# Designing a minibinder against an XRE family regulator

The target is an XRE family transcriptional regulator from Bacillota.

Target sequence: MRLPLHLKWSGPREYDLDDPADRRRVYEIVLREGRSEDVRTYIDPGQLLTMWKELVLPANVRAAWRDYFVLKRGIDPEAPRGGV

Starting binder: QSVREVMRFSRRVLRAMLYADNPESPRVRRRVLRALRTLRRARRAVPFGSPEWYLLRRQHNLLASIAAWAAGLPESELRDEDDEEERRRARLAQ

Modelled complex:
């Protein structure tokens, strides 16, 4: 898939979403730079939660989206994911 | 207000908006707009292009995106697109 210019205005814009590294990169870009319509278009909340701890995000970006999940969705993406 | 205090204030407003029973209320909207003005004022008070400048701009647009996403506020009225246009023009002038 190809990201629009307002999200990625230099360098490569084509990504293979079946490649986990490319999917993480797309999610990082959208969470960092995206408008609400970009979040709706590109972000699946379930996928975001499964990859959350692997995302490289500025601290304020990570904190803001964590607040959204905790307060609006009742899910802390930083919570331990193990069976115990 | 220091940059740290402004960042904490903006996050408190974000959390209050997300916690609100009616996030579309005029009261919530006014608090979000006040936080955005505070962030823009703080960004104008730091050196252009400094780490603090980019941090405050990012926080501003992040609050705007989440407010639109979670509270249905009109995002075009919230984002600080003037700074994005200035950066684009500066890059093109090189």
């Amino acid at each position: 898939m190809r990201l629009p210019l307002h999200l990625k205005w230099s360098g490569p814009r084509e990504y293979d979403l079946d490649d986990p590294a490319d999917r993480r990169r797309v999610y990082e870009i959208v969470l960092r730079e995206g408008r609400s319509e970009d979040v709706r278009t590109y972000i699946d909340p379930g996928q975001l939660l499964t990859m959350w701890k692997e995302l490289v995000l500025p601290a304020n970006v990570r904190a803001a989206w964590r607040d959204y999940f905790v307060l609006k969705r009742g899910i802390d993406p930083e919570a331990p994911r193990g069976g115990v | 207000q220091s940059v740290r205090e402004v960042m904490r204030f903006s996050r408190r407003v974000l959390r209050a908006m997300l916690y609100a029973d009616n996030p579309e209320s005029p009261r919530v909207r006014r608090r979000v707009l006040r936080a955005l003005r505070t962030l823009r004022r703080a960004r104008r008070a730091v050196p252009f292009g400094s780490p603090e400048w980019y941090l405050l701009r990012r926080q501003h647009n992040l609050l705007a995106s989440i407010a639109a996403w979670a509270a249905g506020l009109p995002e075009s009225e919230l984002r600080d697109e003037d700074d994005e246009e200035e950066r684009r023009r500066a890059r093109l002038a090189q």

All structures and binding changes described here are computed predictions, not experimental observations.

## Trial 1

Three binder residues change: Arg58 to Trp, Ala70 to Ser and Glu75 to Leu. On the target, Arg58 rests against Pro58 and Val61, Ala70 touches Tyr68, and Glu75 hydrogen-bonds to Ser36.

Versus the starting design, this variant is predicted to be the weaker binder. Trp58 only grazes the target, and Ser70 keeps its contact. Leu75 lies against target Ser36, Glu37 and Arg40, a polar patch that may suit a hydrocarbon side chain poorly.

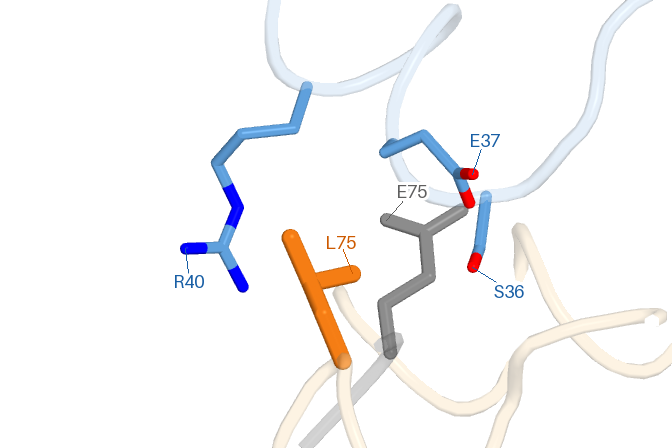
Glu75 to Leu near target Ser36, Glu37 and Arg40, with the old binder overlaid on the new pose (old side chain gray, new orange, target blue). Only one of the repeated predictions is pictured each time, with dashes for its possible hydrogen bonds; only those that persist from model to model count as bonds in the text.

## Trial 2

The binder mutations are Leu62 to Glu, Glu75 to Arg and Arg91 to Leu. Leu62, on helix 3, sits against target Val61, Ala64 and Trp65, while Arg91 makes no lasting contact.

The combination is expected to disfavor complex formation strongly, and no reliable pose emerges. Burying a carboxylate against nonpolar residues is one plausible cost; reversing the charge at position 75 is another.

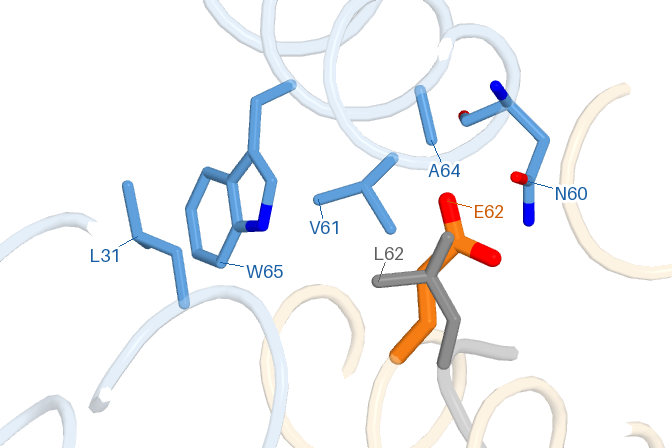
Leu62 to Glu, with target Val61, Ala64 and Trp65.

## Trial 3

Binder Leu18 changes to Ile, Arg58 to Leu and Arg79 to Trp. Leu18, on helix 1, nestles among target Asp67, Tyr68, Leu71 and Lys72. Arg79 lies in a loop beside the like-charged target Arg35.

The predicted interaction is greatly weakened. With the binder's placement uncertain, no contacts are available to explain why.

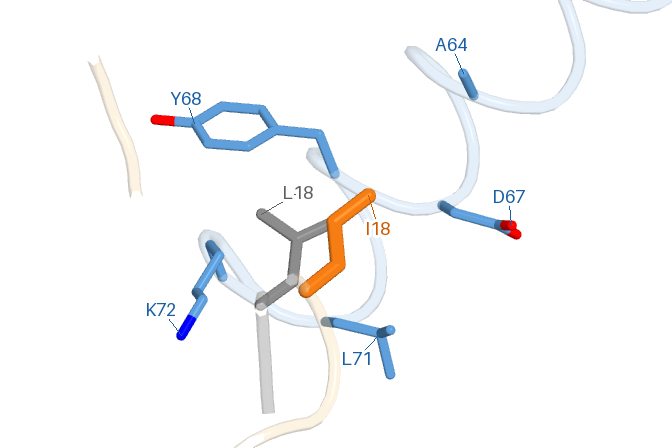
Leu18 to Ile, with target Asp67, Tyr68, Leu71 and Lys72.

## Trial 4

The binder receives Arg15 to Tyr, Arg58 to Pro and Ala68 to Pro. Arg15 forms a salt bridge with target Asp67, and Ala68 brushes target Ser36.

Affinity is estimated to be close to that of the working design, which remains the starting sequence. The pose shifts: Tyr15 hydrogen-bonds to target Asp67, and Pro58 loses contact. New backbone hydrogen bonds from binder Met17 and Ala20 to target Lys72 may offset the losses.

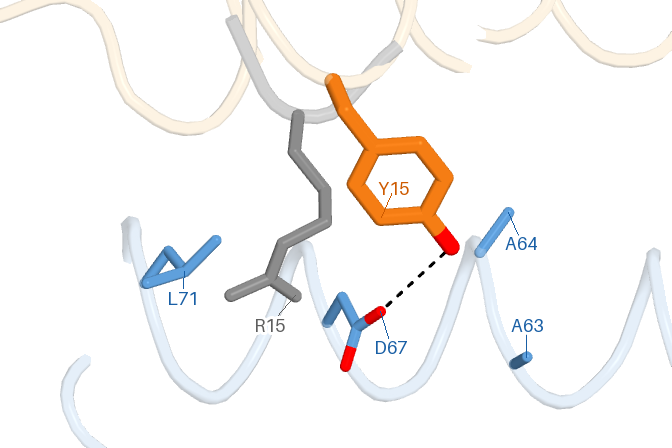
Arg15 to Tyr, with target Asp67 and Leu71.

## Trial 5

On binder helix 1, Arg11 changes to Trp and Leu18 to Phe. Arg11 pairs with target Asp67, and Leu18 lies by target Tyr68 and Leu71.

Carrying both mutations, the binder is expected to interact more weakly than the working design. Trp11 trades the salt bridge for contact with target Asn60 and Ala64, while Phe18 keeps leucine's neighbors. Binder Met7 and Leu14 lose their contacts, suggesting that the larger rings unseat the helix.

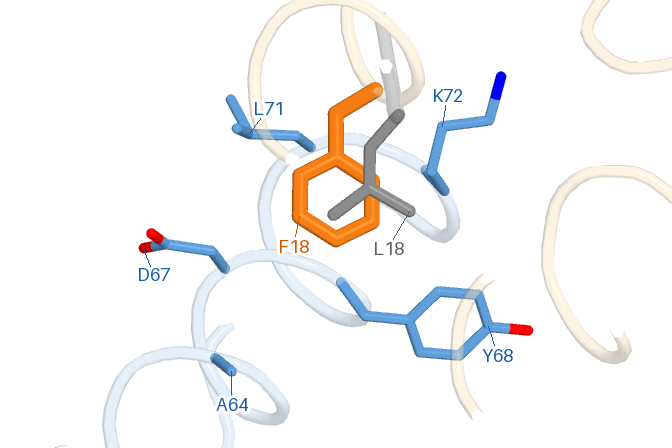
Leu18 to Phe, with target Tyr68, Leu71 and Lys72.

## Trial 6

Binder Tyr19 changes to Arg, Thr38 to Val and Ser65 to Asn. Only Ser65 has a steady contact, a hydrogen bond to the backbone of target Gly34.

Given these mutations, the binder is predicted to bind better, and all three enter the working design. Asn65 hydrogen-bonds to the target backbone at both Gly34 and Ser36 and touches Arg35 and Val39. Arg19 reaches target Leu71, while Val38 stays clear of the interface. The longer amide's extra bond is a plausible contributor, although it is not tested alone.

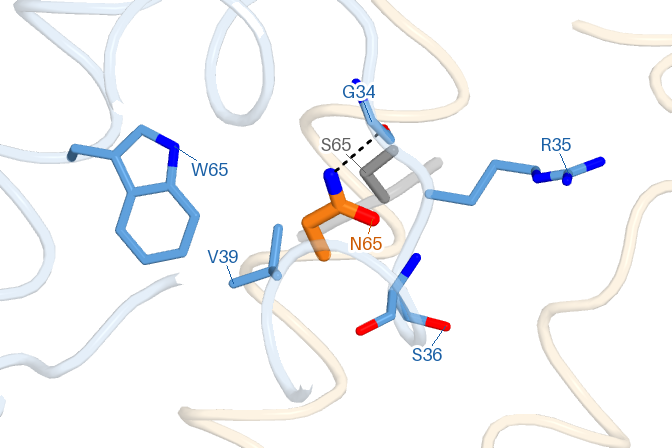
Ser65 to Asn, with target Gly34, Arg35, Ser36 and Val39.

## Trial 7

The binder mutations are Arg57 to Phe, Glu75 to Lys and Asp83 to Val. Glu75 now forms a salt bridge with target Arg40. Arg57 and Asp83 skim target Glu33 and Arg35, respectively.

This variant is modelled as a much weaker binder than the working design. Lys75 pairs with target Glu37 but lies near the positive Arg40, and neither Phe57 nor Val83 holds a contact. Removing two acids near the target's arginines may spoil the charge balance.

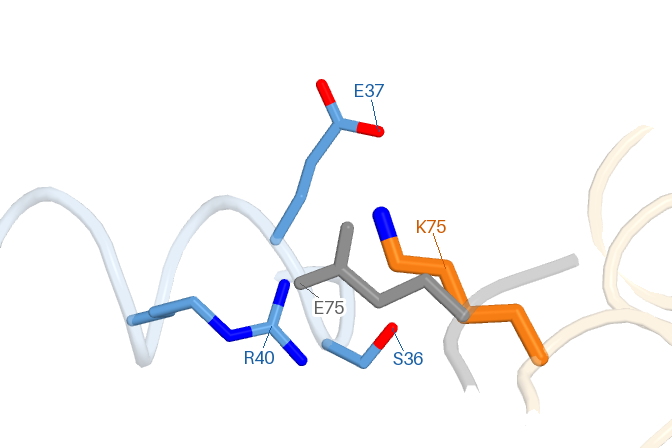
Glu75 to Lys, with target Ser36, Glu37 and Arg40.

## Trial 8

Binder Ala70, which touches target Tyr68, changes to Pro, and Asp83, at the edge of target Arg35, changes to Glu.

The pair is predicted to disfavor complex formation. Neither new residue contacts the target steadily, and binder Glu75 leaves target Ser36 and Glu37. Proline lacks a backbone NH and may distort the end of helix 3, displacing the following loop.

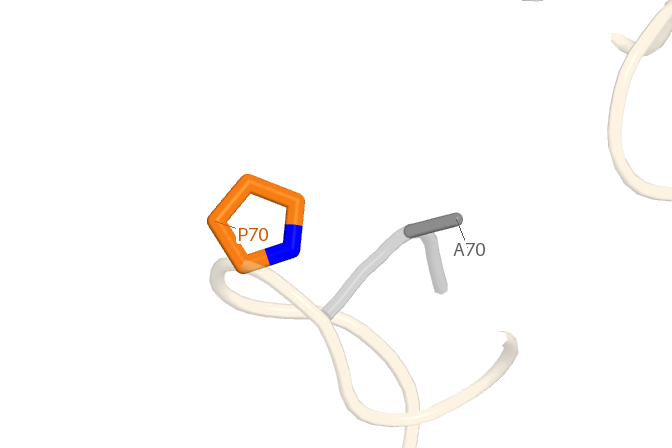
Ala70 to Pro, with the old binder overlaid on the new pose and no target residue near enough to draw.

## Trial 9

On binder helix 3, Leu62 changes to Ser and Trp69 to Leu. Leu62 touches target Val61 and Ala64, and Trp69 spans target Val39, Ile43, Pro45, Trp65 and Tyr68.

The modelled interaction is strengthened, and both mutations join the working design. Ser62 makes only glancing contact, and Leu69 retains just target Trp65 and Tyr68. Meanwhile, binder Met7 regains target Asn60, and Arg11 and Arg15 regain contacts with target Asp67. Smaller side chains may let both helices settle better, though the helix 1 contacts cannot be the whole reason, since they also return in trial 8.

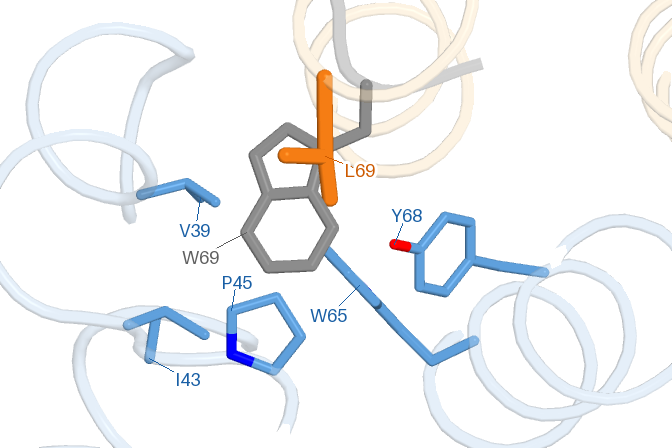
Trp69 to Leu, with target Val39, Ile43, Pro45, Trp65 and Tyr68.

## Trial 10

Binder Arg19 changes to Val and Arg87 to His. Arg19 touches target Leu71, and Arg87, on helix 4, hydrogen-bonds to the target backbone at His6 and Glu33.

The estimated affinity is about that of the working design, so neither mutation is kept. Val19 still meets target Leu71, and His87 bonds to target Glu33. Neither site appears to require arginine.

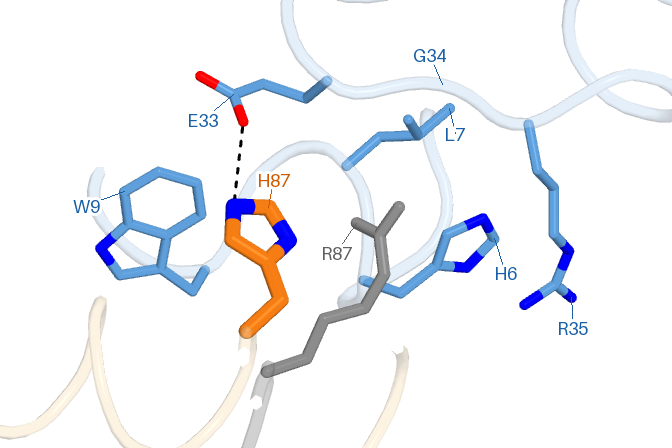
Arg87 to His, with target His6, Glu33 and Arg35.

## Trial 11

Binder Ser62 changes to Leu, Asn65 to Ser and Leu69 to Phe. Ser62 brushes target Val61, Ala64 and Trp65; Asn65 bonds to the target's Gly34 and Ser36; and Leu69 rests on target Trp65 and Tyr68.

The resulting interaction is predicted to be weaker than the working design's. Leu62 presses against target Asn60, Val61 and Ala64, and Phe69 reaches target Pro45 but leaves Tyr68. Ser65 makes neither backbone hydrogen bond, a likely part of the cost.

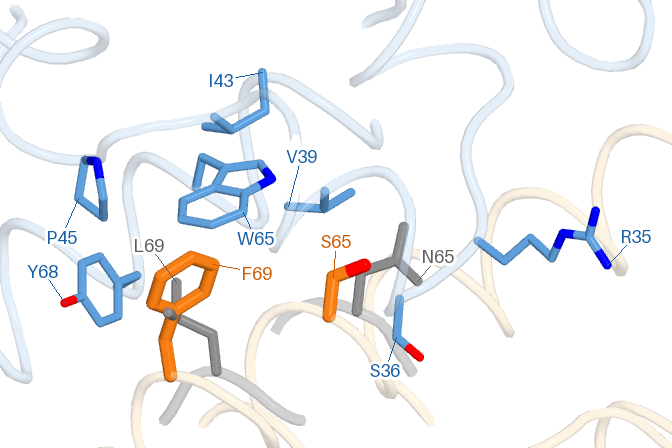
Asn65 to Ser and Leu69 to Phe, with target Ser36, Val39, Pro45, Trp65 and Tyr68.

## Trial 12

The binder receives Leu18 to Glu, Arg19 to Trp and Ile66 to Tyr. Leu18 and Arg19 both touch target Leu71, and Ile66 fits against target Ala64, Trp65 and Tyr68.

The variant is expected to bind far worse, and it adopts no dependable pose. Glu18 would put a negative charge beside target Asp67, and Tyr66 may crowd a snug nonpolar site.

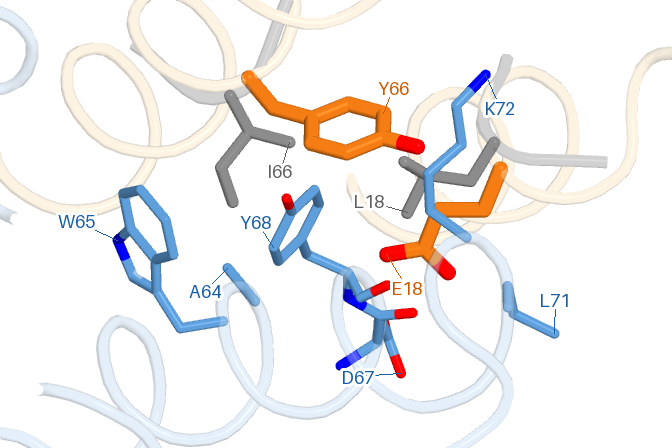
Ile66 to Tyr and Leu18 to Glu, overlaid on the earlier design's pose, with target Trp65, Asp67, Tyr68 and Leu71.

## Trial 13

Binder Arg19, beside target Leu71, changes to Trp, and Arg58 changes to Phe. Arg58 now pairs with target Glu33 and lies along target Arg32, Pro58 and Val61.

This variant is predicted to be about as good a binder as the working design, which is retained. Trp19 keeps its neighbor, so it is unlikely to explain trial 12 by itself. Phe58 preserves the packing, and losing the salt bridge may be balanced by ending the repulsion from target Arg32.

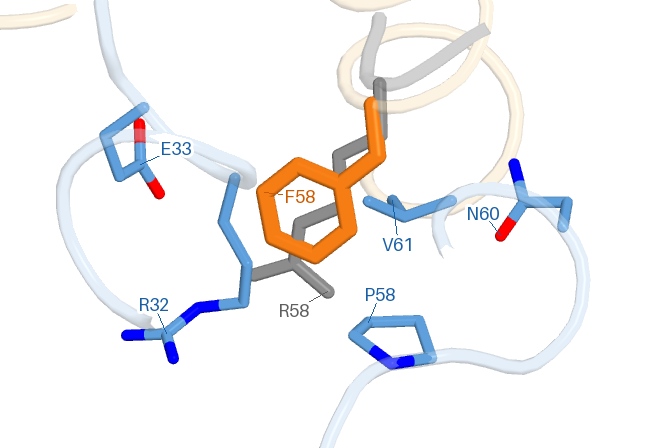
Arg58 to Phe, with target Arg32, Glu33, Pro58 and Val61.

## Trial 14

Binder Leu55 changes to Tyr and Leu69 to Phe. Leu55 touches target Asn60 and bonds to it through the backbone, while Leu69 contacts target Trp65 and Tyr68.

The mutations are expected to leave complex formation unaffected and are not carried forward. Tyr55 keeps both interactions. Phe69 adds target Val39 and Pro45, but binder Ile66 loses target Tyr68. Because Phe69 is tolerated here, the loss in trial 11 more likely comes from position 62 or 65.

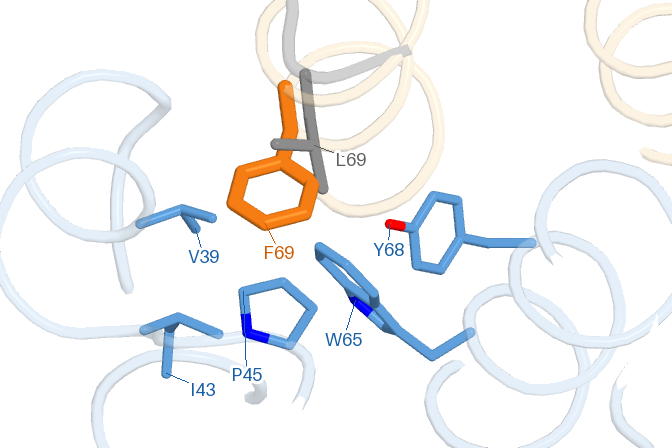
Leu69 to Phe, with target Val39, Pro45, Trp65 and Tyr68.

## Trial 15

Binder Arg58 and Arg87 both change to Tyr. Each interacts with target Glu33 while lying near a target arginine, Arg32 and Arg35 respectively.

The computed interaction is preserved, and the working design stands. Tyr58 hydrogen-bonds to target Glu33, and Tyr87 bonds to target Glu37 while lying against His6 and Arg35. Neutral hydrogen bonds seem able to replace the charged contacts.

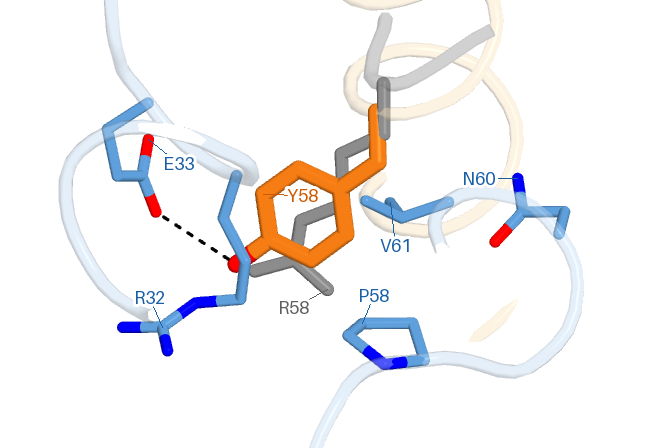
Arg58 to Tyr, with target Arg32, Glu33, Pro58 and Val61.

## Trial 16

Binder Met7, which touches target Asn60, changes to Ile. Leu18, against target Asp67, Tyr68 and Leu71, changes to Phe.

Affinity is estimated to be lower than the working design's. Ile7 loses its contact, Phe18 exchanges target Asp67 for Lys72, and binder Arg19 leaves target Leu71. Both variants containing Phe18 fare worse, hinting at a poor fit, though each carries a second mutation.

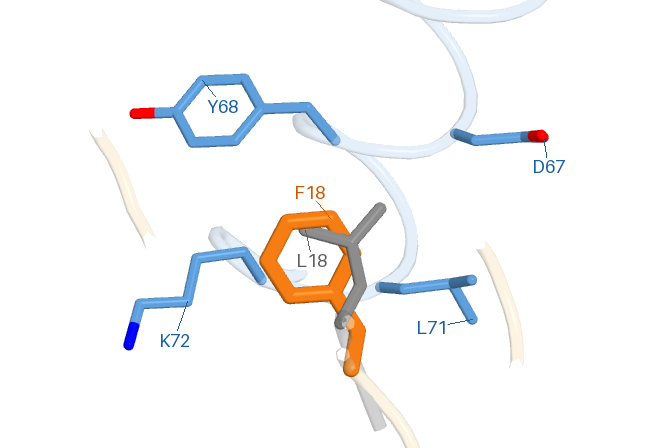
Leu18 to Phe, with target Asp67, Tyr68, Leu71 and Lys72.

## The final design

The best design comes from trial 9 and is predicted to bind far better than the start, with a confidently modelled interface. It carries Tyr19 to Arg, Thr38 to Val, Leu62 to Ser, Ser65 to Asn and Trp69 to Leu.

Final binder: QSVREVMRFSRRVLRAMLRADNPESPRVRRRVLRALRVLRRARRAVPFGSPEWYLLRRQHNSLANIAALAAGLPESELRDEDDEEERRRARLAQ

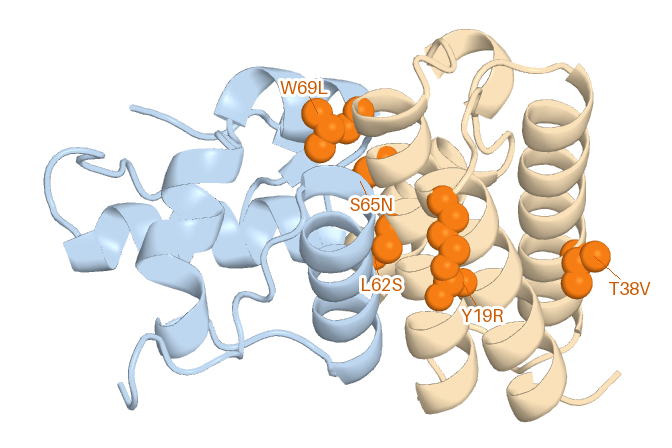
The final complex, with the target pale blue, the binder pale orange and the side chains changed from the start as orange spheres.

## What this target wants

The predictions favor moderately sized nonpolar side chains against target Ala64, Trp65, Tyr68 and Leu71, supplied by binder Leu14, Leu18, Ile66, Leu69 and Ala70. More bulk brings no evident gain: Phe69 is merely tolerated, and Ser62 with Leu69 is predicted to outperform the larger original pair.

Around this core, they favor Asn65 for hydrogen bonds to the target backbone at Gly34 and Ser36. In the final model, binder Arg11 and Arg15 pair with target Asp67, Asp83 and Glu84 pair with target Arg35, and Met7, Leu55 and Gln59 meet target Asn60. Binder positions 19, 55, 58 and 87 accept several side chains.

The predictions argue against replacing binder Leu18, Ala70 or Glu75, placing an acid at position 62, or enlarging Ile66. Each of these warnings is an inference from mutations made in combination.